Designing a Minibinder for a Chloroflexota Acylphosphatase

The target is an acylphosphatase from Chloroflexota, a small enzyme of the kind that hydrolyzes acyl phosphates.

Target sequence: MTPNSELAAVRAVVQGRVQGVFFRASVCWRARELALSGYVRNLPGGEAVEVRAEGERNRLEQLVNYLHKGPPAARVKRVETDWSGHTGEYTGFNIRY

The starting binder has 63 residues: QEEDDDDDESAEGLMKFLKHMKKEGSYSEKKASRLVKELMKHKNFSRAEQRRVFRFLKRLYNQ

Predicted structure:
């Protein structure tokens, strides 16, 4: 079987002042604009957000680049990414509470 | 006191967010309104706050 080389998945953990600043909303906005699927959620401890996204590799890279910036009230310290193969398990892109 | 509710944003914060996102992209008023409704569904905005946010959104897209 040939893997799907143009489609990918990424998991990103964004650390910093990223909760209570509309970070999840901004990620959802951008991911929907890029036609990506997945989710964004706050992680316990108040200093991190998890993003899981799937779609075209180029668009995923644009989303990851945005994660280093975030909305204006955010202060992103680091973004850790893990790339993997596309699974197709998500419908749309949503905020998870 | 629960951590998940620490992400509740004020109406002023939401309006600043909308101004920023409109400046940064080409999101339509319809798409922006839809996301705002989703966000307010999970927050305890007063009727006055909701009116202020939607009035601001209308002005933002009519300028």
């Amino acid at each position: 079987m040939t893997p799907n080389s143009e489609l990918a998945a990424v998991r990103a953990v964004v650390q910093g002042r990223v909760q209570g600043v509309f970070f999840r909303a901004s990620v959802c906005w951008r991911a929907r604009e890029l036609a990506l699927s997945g989710y964004v959620r706050n992680l316990p401890g108040g200093e991190a957000v998890e993003v899981r996204a799937e779609g075209e590799r180029n668009r995923l890279e644009q989303l990851v680049n945005y994660l280093h910036k975030g909305p204006p009230a955010a202060r992103v310290k680091r973004v850790e990414t893990d790339w993997s193969g596309h699974t197709g398990e998500y419908t749309g892109f949503n905020i998870r509470y | 006191q629960e951590e998940d509710d620490d992400d509740d944003e004020s109406a002023e914060g939401l309006m600043k967010f909308l101004k920023h996102m409109k400046k940064e992209g080409s999101y339509s008023e319809k798409k922006a309104s839809r996301l705002v409704k989703e966000l307010m569904k999970h927050k305890n905005f007063s009727r006055a706050e909701q009116r202020r946010v939607f009035r601001f959104l209308k002005r933002l897209y009519n300028q």

The site centers on the target helix bearing A25, S26, W29, R32 and E33, with F22, P72 and Y97 on surrounding loops. The binder faces it with two helices, here called the first and second. All structures and binding effects below come from calculation, and none from experiment. Each mutant is built on the current lead and compared with it.

1. F17A cuts back a ring on the binder's first helix that rests against target F22, A25, S26 and W29. The swap is predicted to impair binding and is dropped. The model finds no reliable docking, probably because a methyl group cannot cover the surface the ring spans.

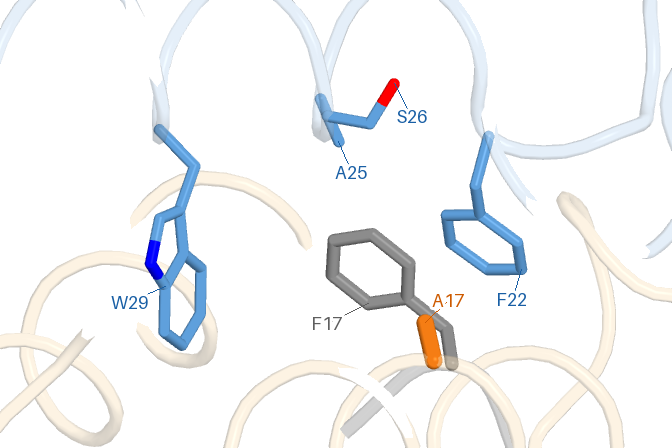
F17A drawn on the earlier pose near target F22, A25, S26 and W29, with the old side chain gray, the new one orange and target residues blue. Here and below, any dashes link polar atoms that lie close in one sampled model; the discussion ignores those that don't recur across predictions.

2. L14I changes the branching of a first-helix leucine that touches target F22. Computed binding goes down, so L14 stays. The mutant has no dependable pose. Isoleucine is the same size but branches nearer the backbone, which may suit both the helix and the neighboring ring less well.

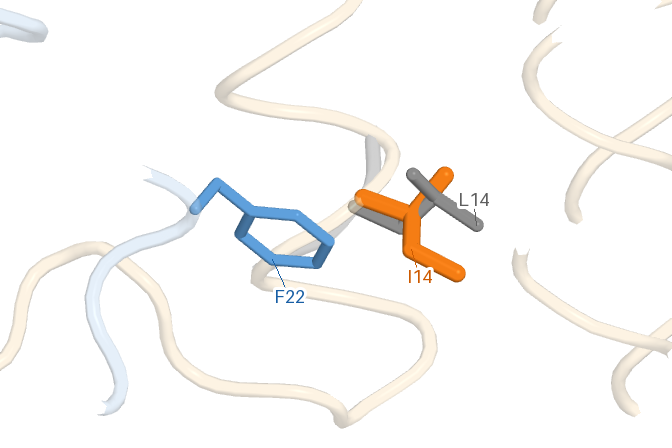
L14I drawn on the earlier pose beside target F22.

3. H20W enlarges a first-helix residue that lies against target P72. The swap is computed to be favorable, and this mutant becomes the current lead. W20 reaches target S26, W29, Y66, P71 and P72, while the binder shifts and its D8 meets target F22. Proline rings stack well on aromatic faces, so the broad indole probably fills this patch better than histidine does.

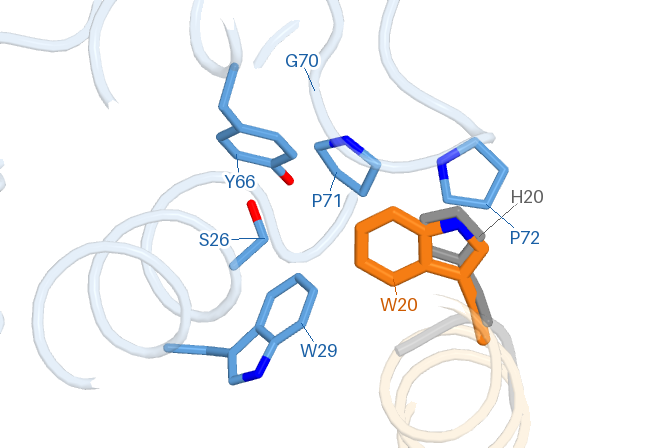
H20W with target S26, W29, Y66, G70, P71 and P72.

4. D4E/D6P/Y27F/H42Y alters four binder positions. In the loops, D4 grazes target N42, D6 forms a salt bridge with R24, and Y27 rests on W29 and E33; on the second helix, H42 touches target Y97. The combination is expected to hurt and is set aside. Its placement is uncertain. Proline cannot keep the salt bridge, but any of the swaps could be responsible.

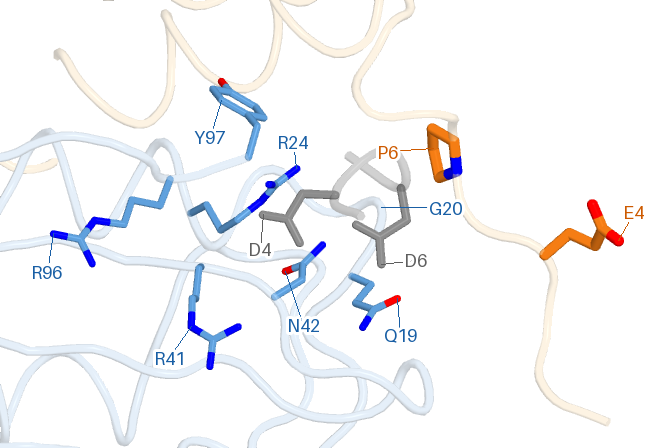
D4E and D6P drawn on the earlier pose near target G20, R24 and N42.

5. D6R/L14A/F17W/K43R reverses the charge paired with target R24, shortens the leucine on F22, enlarges the ring on F22, A25 and S26, and exchanges a basic loop residue near R24. The mutant is far less likely to bind, by the model, and is discarded. No convincing complex emerges. Charge repulsion and disturbed packing around target F22 are both plausible causes.

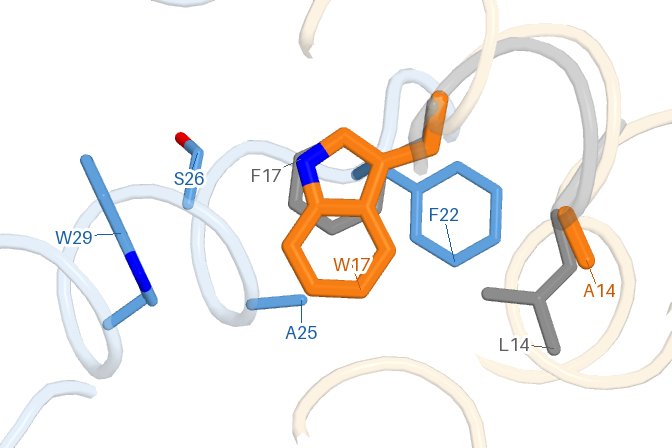
F17W and L14A with target F22, A25, S26 and W29.

6. D4M/D6T/G25L/E38Y replaces the binder's light contact with target N42, its salt bridge to R24, a loop glycine skimming W29 and E33, and a second-helix salt bridge to R32. Computed binding drops steeply, and the current lead stands. The docking is unresolved. Removing two charge pairs may contribute, as may losing a flexible glycine.

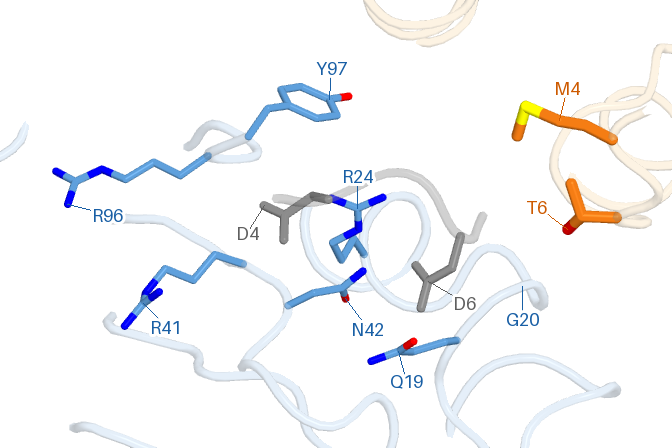
D6T and D4M drawn on the earlier pose near target G20, R24 and N42.

7. M21F puts a ring in place of the first-helix methionine lying on target W29. This is computed to be unfavorable, so methionine remains. The model cannot settle on a pose, perhaps because a rigid ring fits poorly where a flexible chain can adapt.

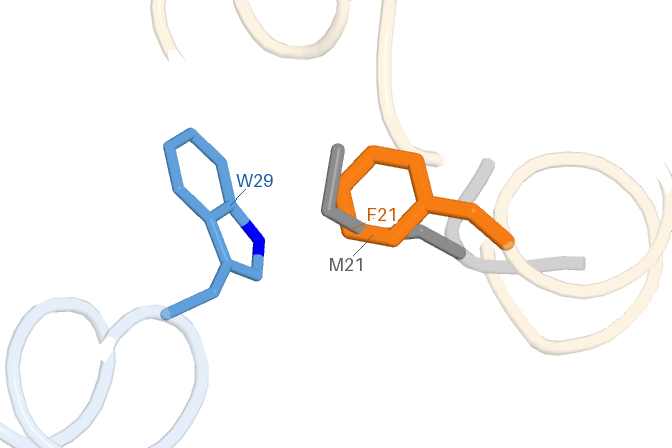
M21F beside target W29.

8. D5N/G13R/M21L/L35F changes a loop aspartate that brushes target R24 and N42, a first-helix glycine that brushes F22, the methionine on W29, and a second-helix leucine on C28 and W29. The set is predicted to improve binding, and all four swaps enter the current lead. Binder F35 now covers A25 as well as C28 and W29, L21 keeps the W29 contact, N5 grazes G20, and R13 grazes G20 and F22. The pose moves, taking binder D8 off F22 and W20 off W29. Fuller packing on the target helix may explain the gain, though no single swap can yet claim it.

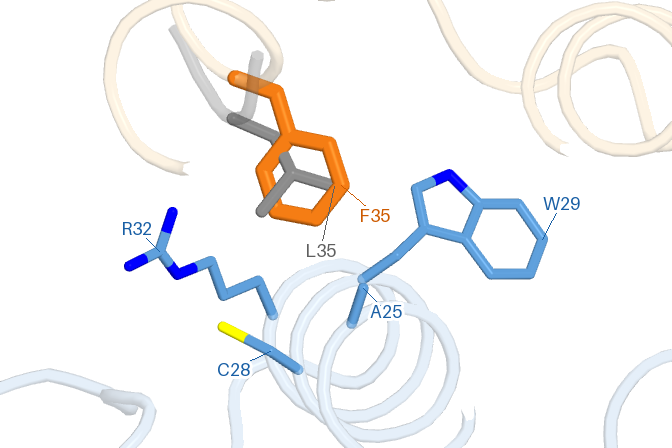
L35F with target A25, C28, W29 and R32.

9. F35M replaces the ring spanning target A25, C28 and W29 with a flexible chain. The swap is expected to hurt, and F35 is retained. Methionine touches only W29. Binder D4 gains a salt bridge to target R24 and a hydrogen bond to N42, and W20 returns to W29, but these do not compensate. The breadth of the phenyl ring appears to matter here.

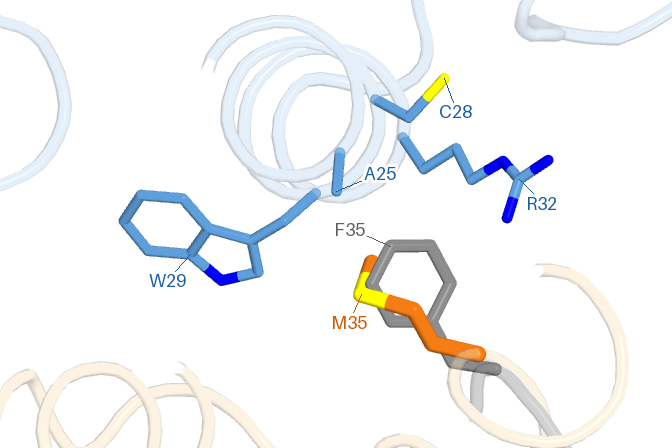
F35M with target A25, C28, W29 and R32.

10. L39Q makes a second-helix residue polar where it sits against target A25. The model predicts greatly impaired binding, so leucine stays. No trustworthy pose is found. An alanine side chain offers no hydrogen-bond partner, and burying an amide against it is probably costly.

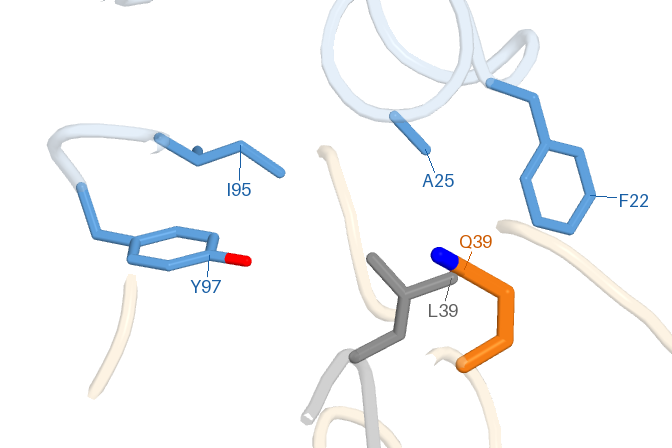
L39Q with target F22, A25, I95 and Y97.

11. L21Y exchanges the leucine on target W29 for a phenol ring. Computed binding falls, and the swap is not kept. Y21 still touches W29, and binder L18 and A32 join it there, but binder W20 loses target S26. The larger side chain may gain contacts locally while disturbing the fit next door.

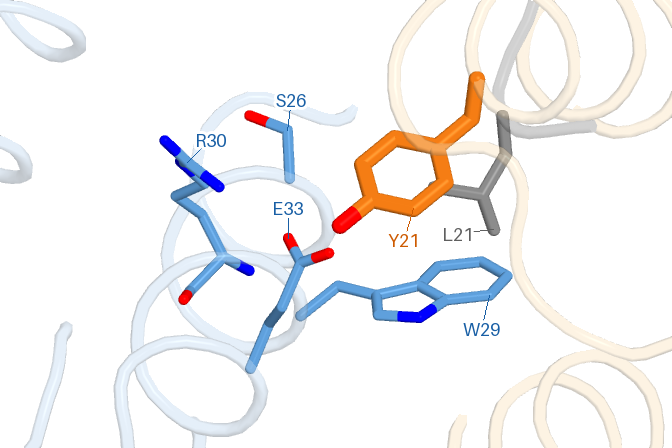
L21Y with target S26, W29, R30 and E33.

12. E38F replaces the second-helix glutamate paired with target R32. The swap is computed to be strongly unfavorable and is rejected. F38 does lie against target C28, R32 and I95, so it finds more neighbors than the glutamate had. The result suggests that this packing is a poor substitute for balancing the arginine's charge.

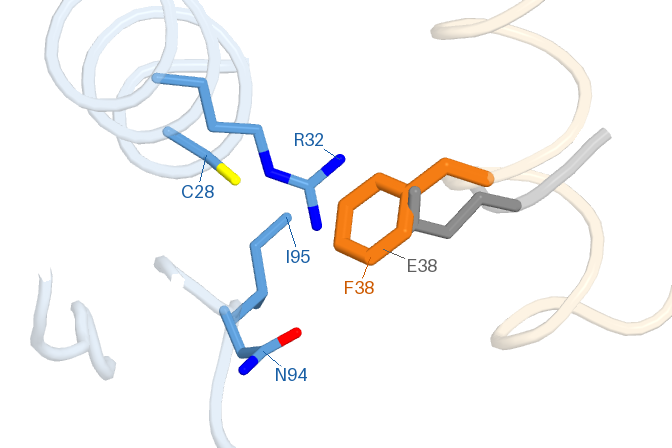
E38F with target C28, R32, N94 and I95.

13. E24D shortens a first-helix glutamate that, in the current lead, rests on target W29. The mutant is less likely to bind, by the model, and E24 remains. Aspartate only just reaches W29. With the charge unchanged, the likely cost is the missing methylene, or aspartate's weaker preference for a helix.

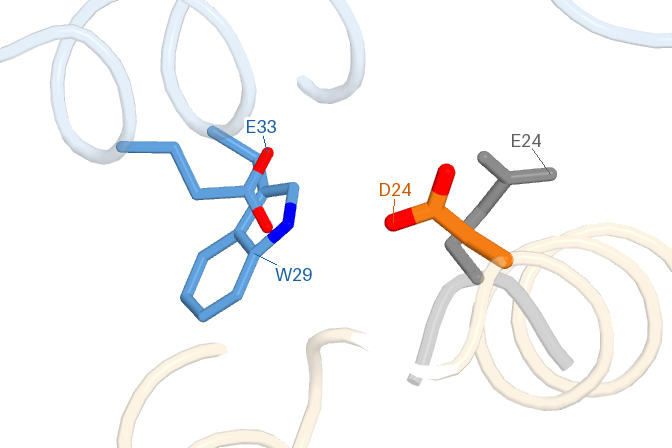
E24D with target W29 and E33.

14. K43F replaces a binder loop lysine that now has no lasting contact with the target. The swap is predicted to impair binding, so the lysine is kept. F43 gains a contact with target F22, which leaves the decline unexplained by the contacts.

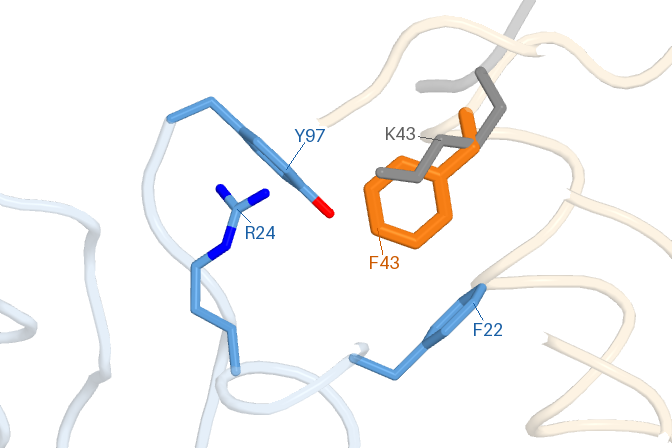
K43F with target F22, R24 and Y97.

15. N5D/E9P/S26A changes the binder asparagine grazing target G20, a first-helix glutamate on G20 and F22, and a loop serine hydrogen-bonded to E33. Computed binding rises sharply, and the mutant takes over as the current lead. D5 and P9 make no persistent target contact, while A26 settles on W29. In the shifted pose, binder K31 also lies on W29 and Y27 leaves it. A better fit around the indole may be the cause, or proline may steady the start of the helix; the three effects cannot be separated.

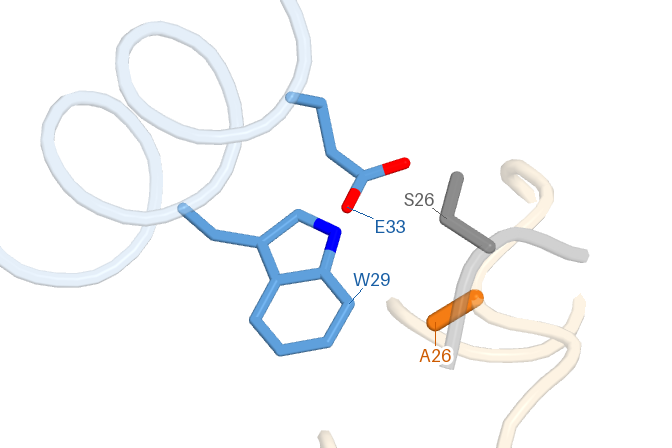
Binder S26A with target W29 and E33.

16. L14Y/L21Y/A26W/F35R changes the leucine on target F22, the leucine and alanine on W29, and the ring across A25, C28 and W29. Together the swaps are expected to hurt badly, and none is adopted. The binder has no well-defined position. Crowding around W29 and a charge on a nonpolar patch are likely problems, and L21Y has already been computed to be unfavorable alone.

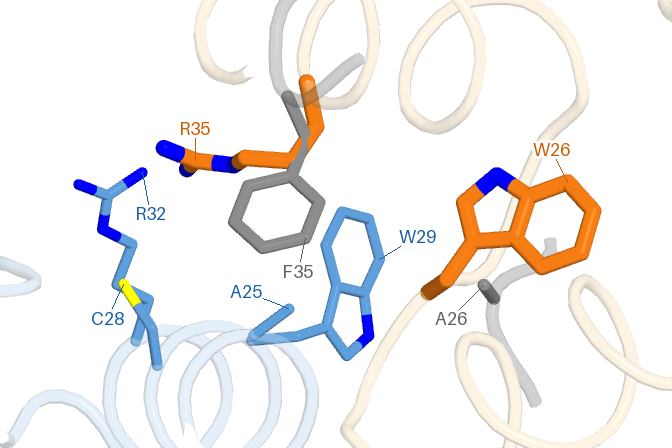
F35R and A26W drawn on the earlier pose near target A25, C28, W29 and R32.

17. F45Y adds a hydroxyl to a binder loop residue with no regular target contact. Predicted binding is essentially unchanged, and the current lead keeps F45. Tyrosine also stays clear of the target, which probably explains the indifference. A hydrogen bond appears between binder D6 and target N42 without evident benefit.

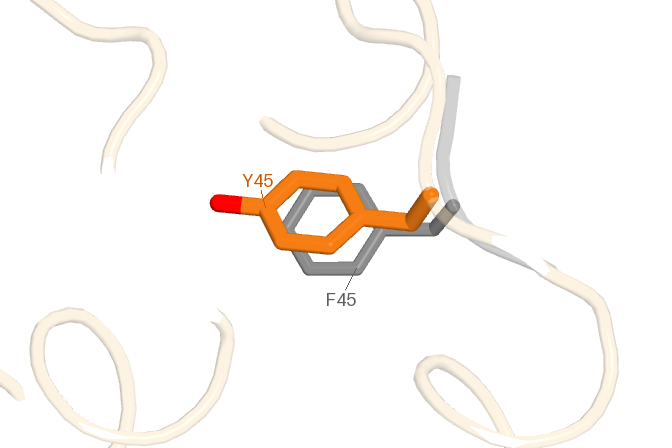
F45Y, with no target residue close enough to be drawn.

18. L21W sets a tryptophan in place of the leucine against target W29. The swap is computed to be highly unfavorable, and L21 stays. No credible docking results. Phenylalanine, tyrosine and tryptophan have now each fared worse than the aliphatic residue they replace, suggesting too little room for a ring here.

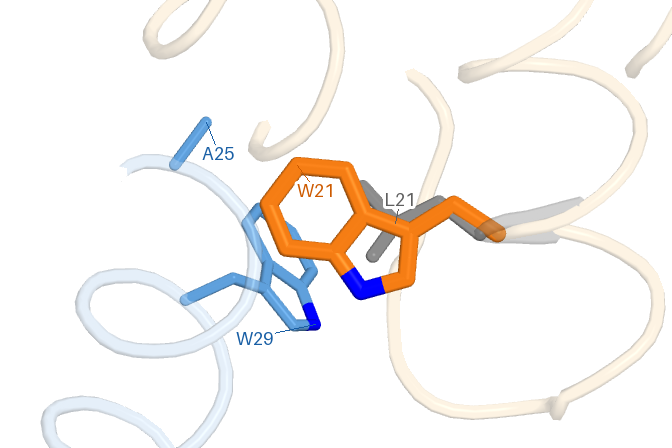
L21W drawn on the earlier pose near target A25 and W29.

19. F17W/W20Q/L21I/K31Y alters the ring on target F22, A25 and S26, the indole on S26, Y66, P71 and P72, the leucine on W29, and a second-helix lysine that lies on W29 and pairs with E33. Computed binding goes far down, and the mutant is abandoned. Its pose is undetermined. Losing the indole and the salt bridge could each contribute, as could the other two swaps.

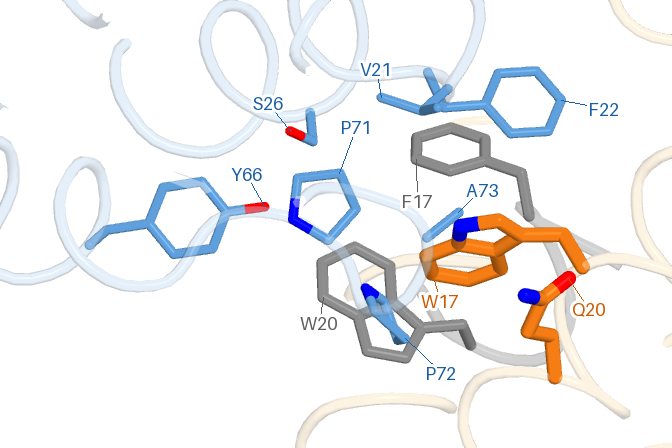
F17W and W20Q with target F22, S26, Y66, P71 and P72.

The best design overall is mutant 15: QEEDDDDDPSAERLMKFLKWLKKEGAYSEKKASRFVKELMKHKNFSRAEQRRVFRFLKRLYNQ

It differs from the start by E9P/G13R/H20W/M21L/S26A/L35F, position 5 having returned to aspartate. It is far more likely to bind than the starting design, by the model, and its interface is predicted with confidence.

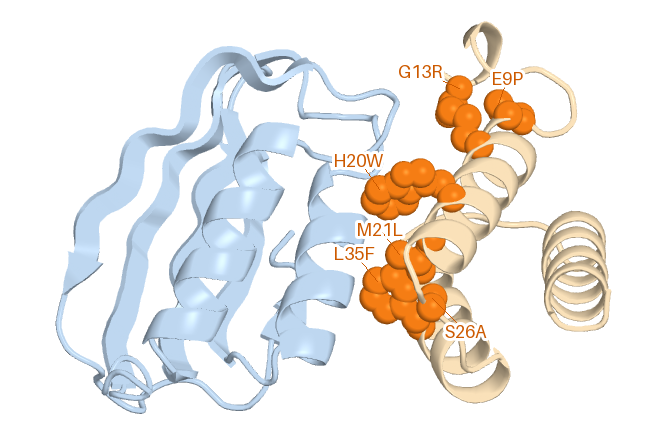
The final complex, with the target pale blue, the binder pale orange and side chains that differ from the start as orange spheres.

The predictions favor a nonpolar center with rings in particular places. On the binder, F17 covers target F22, A25 and S26, W20 covers S26, Y66, P71 and P72, and F35 covers A25, C28 and W29. Leucines suit position 14 against F22, position 21 against W29 and position 39 against A25. At the edge, the model prefers an acid at binder position 38 to pair with target R32. The final design also pairs K31 with target E33 and places R13 on F22, A26 on W29 and H42 on Y97, though none of these is tested alone.

The predictions argue against trimming the rings at binder positions 17 and 35, putting an aromatic residue at 21, using isoleucine at 14, making 39 polar, or shortening E24. Extra hydrophobic contact is not enough in itself: phenylalanine at 38 or 43 finds new neighbors yet lowers computed binding.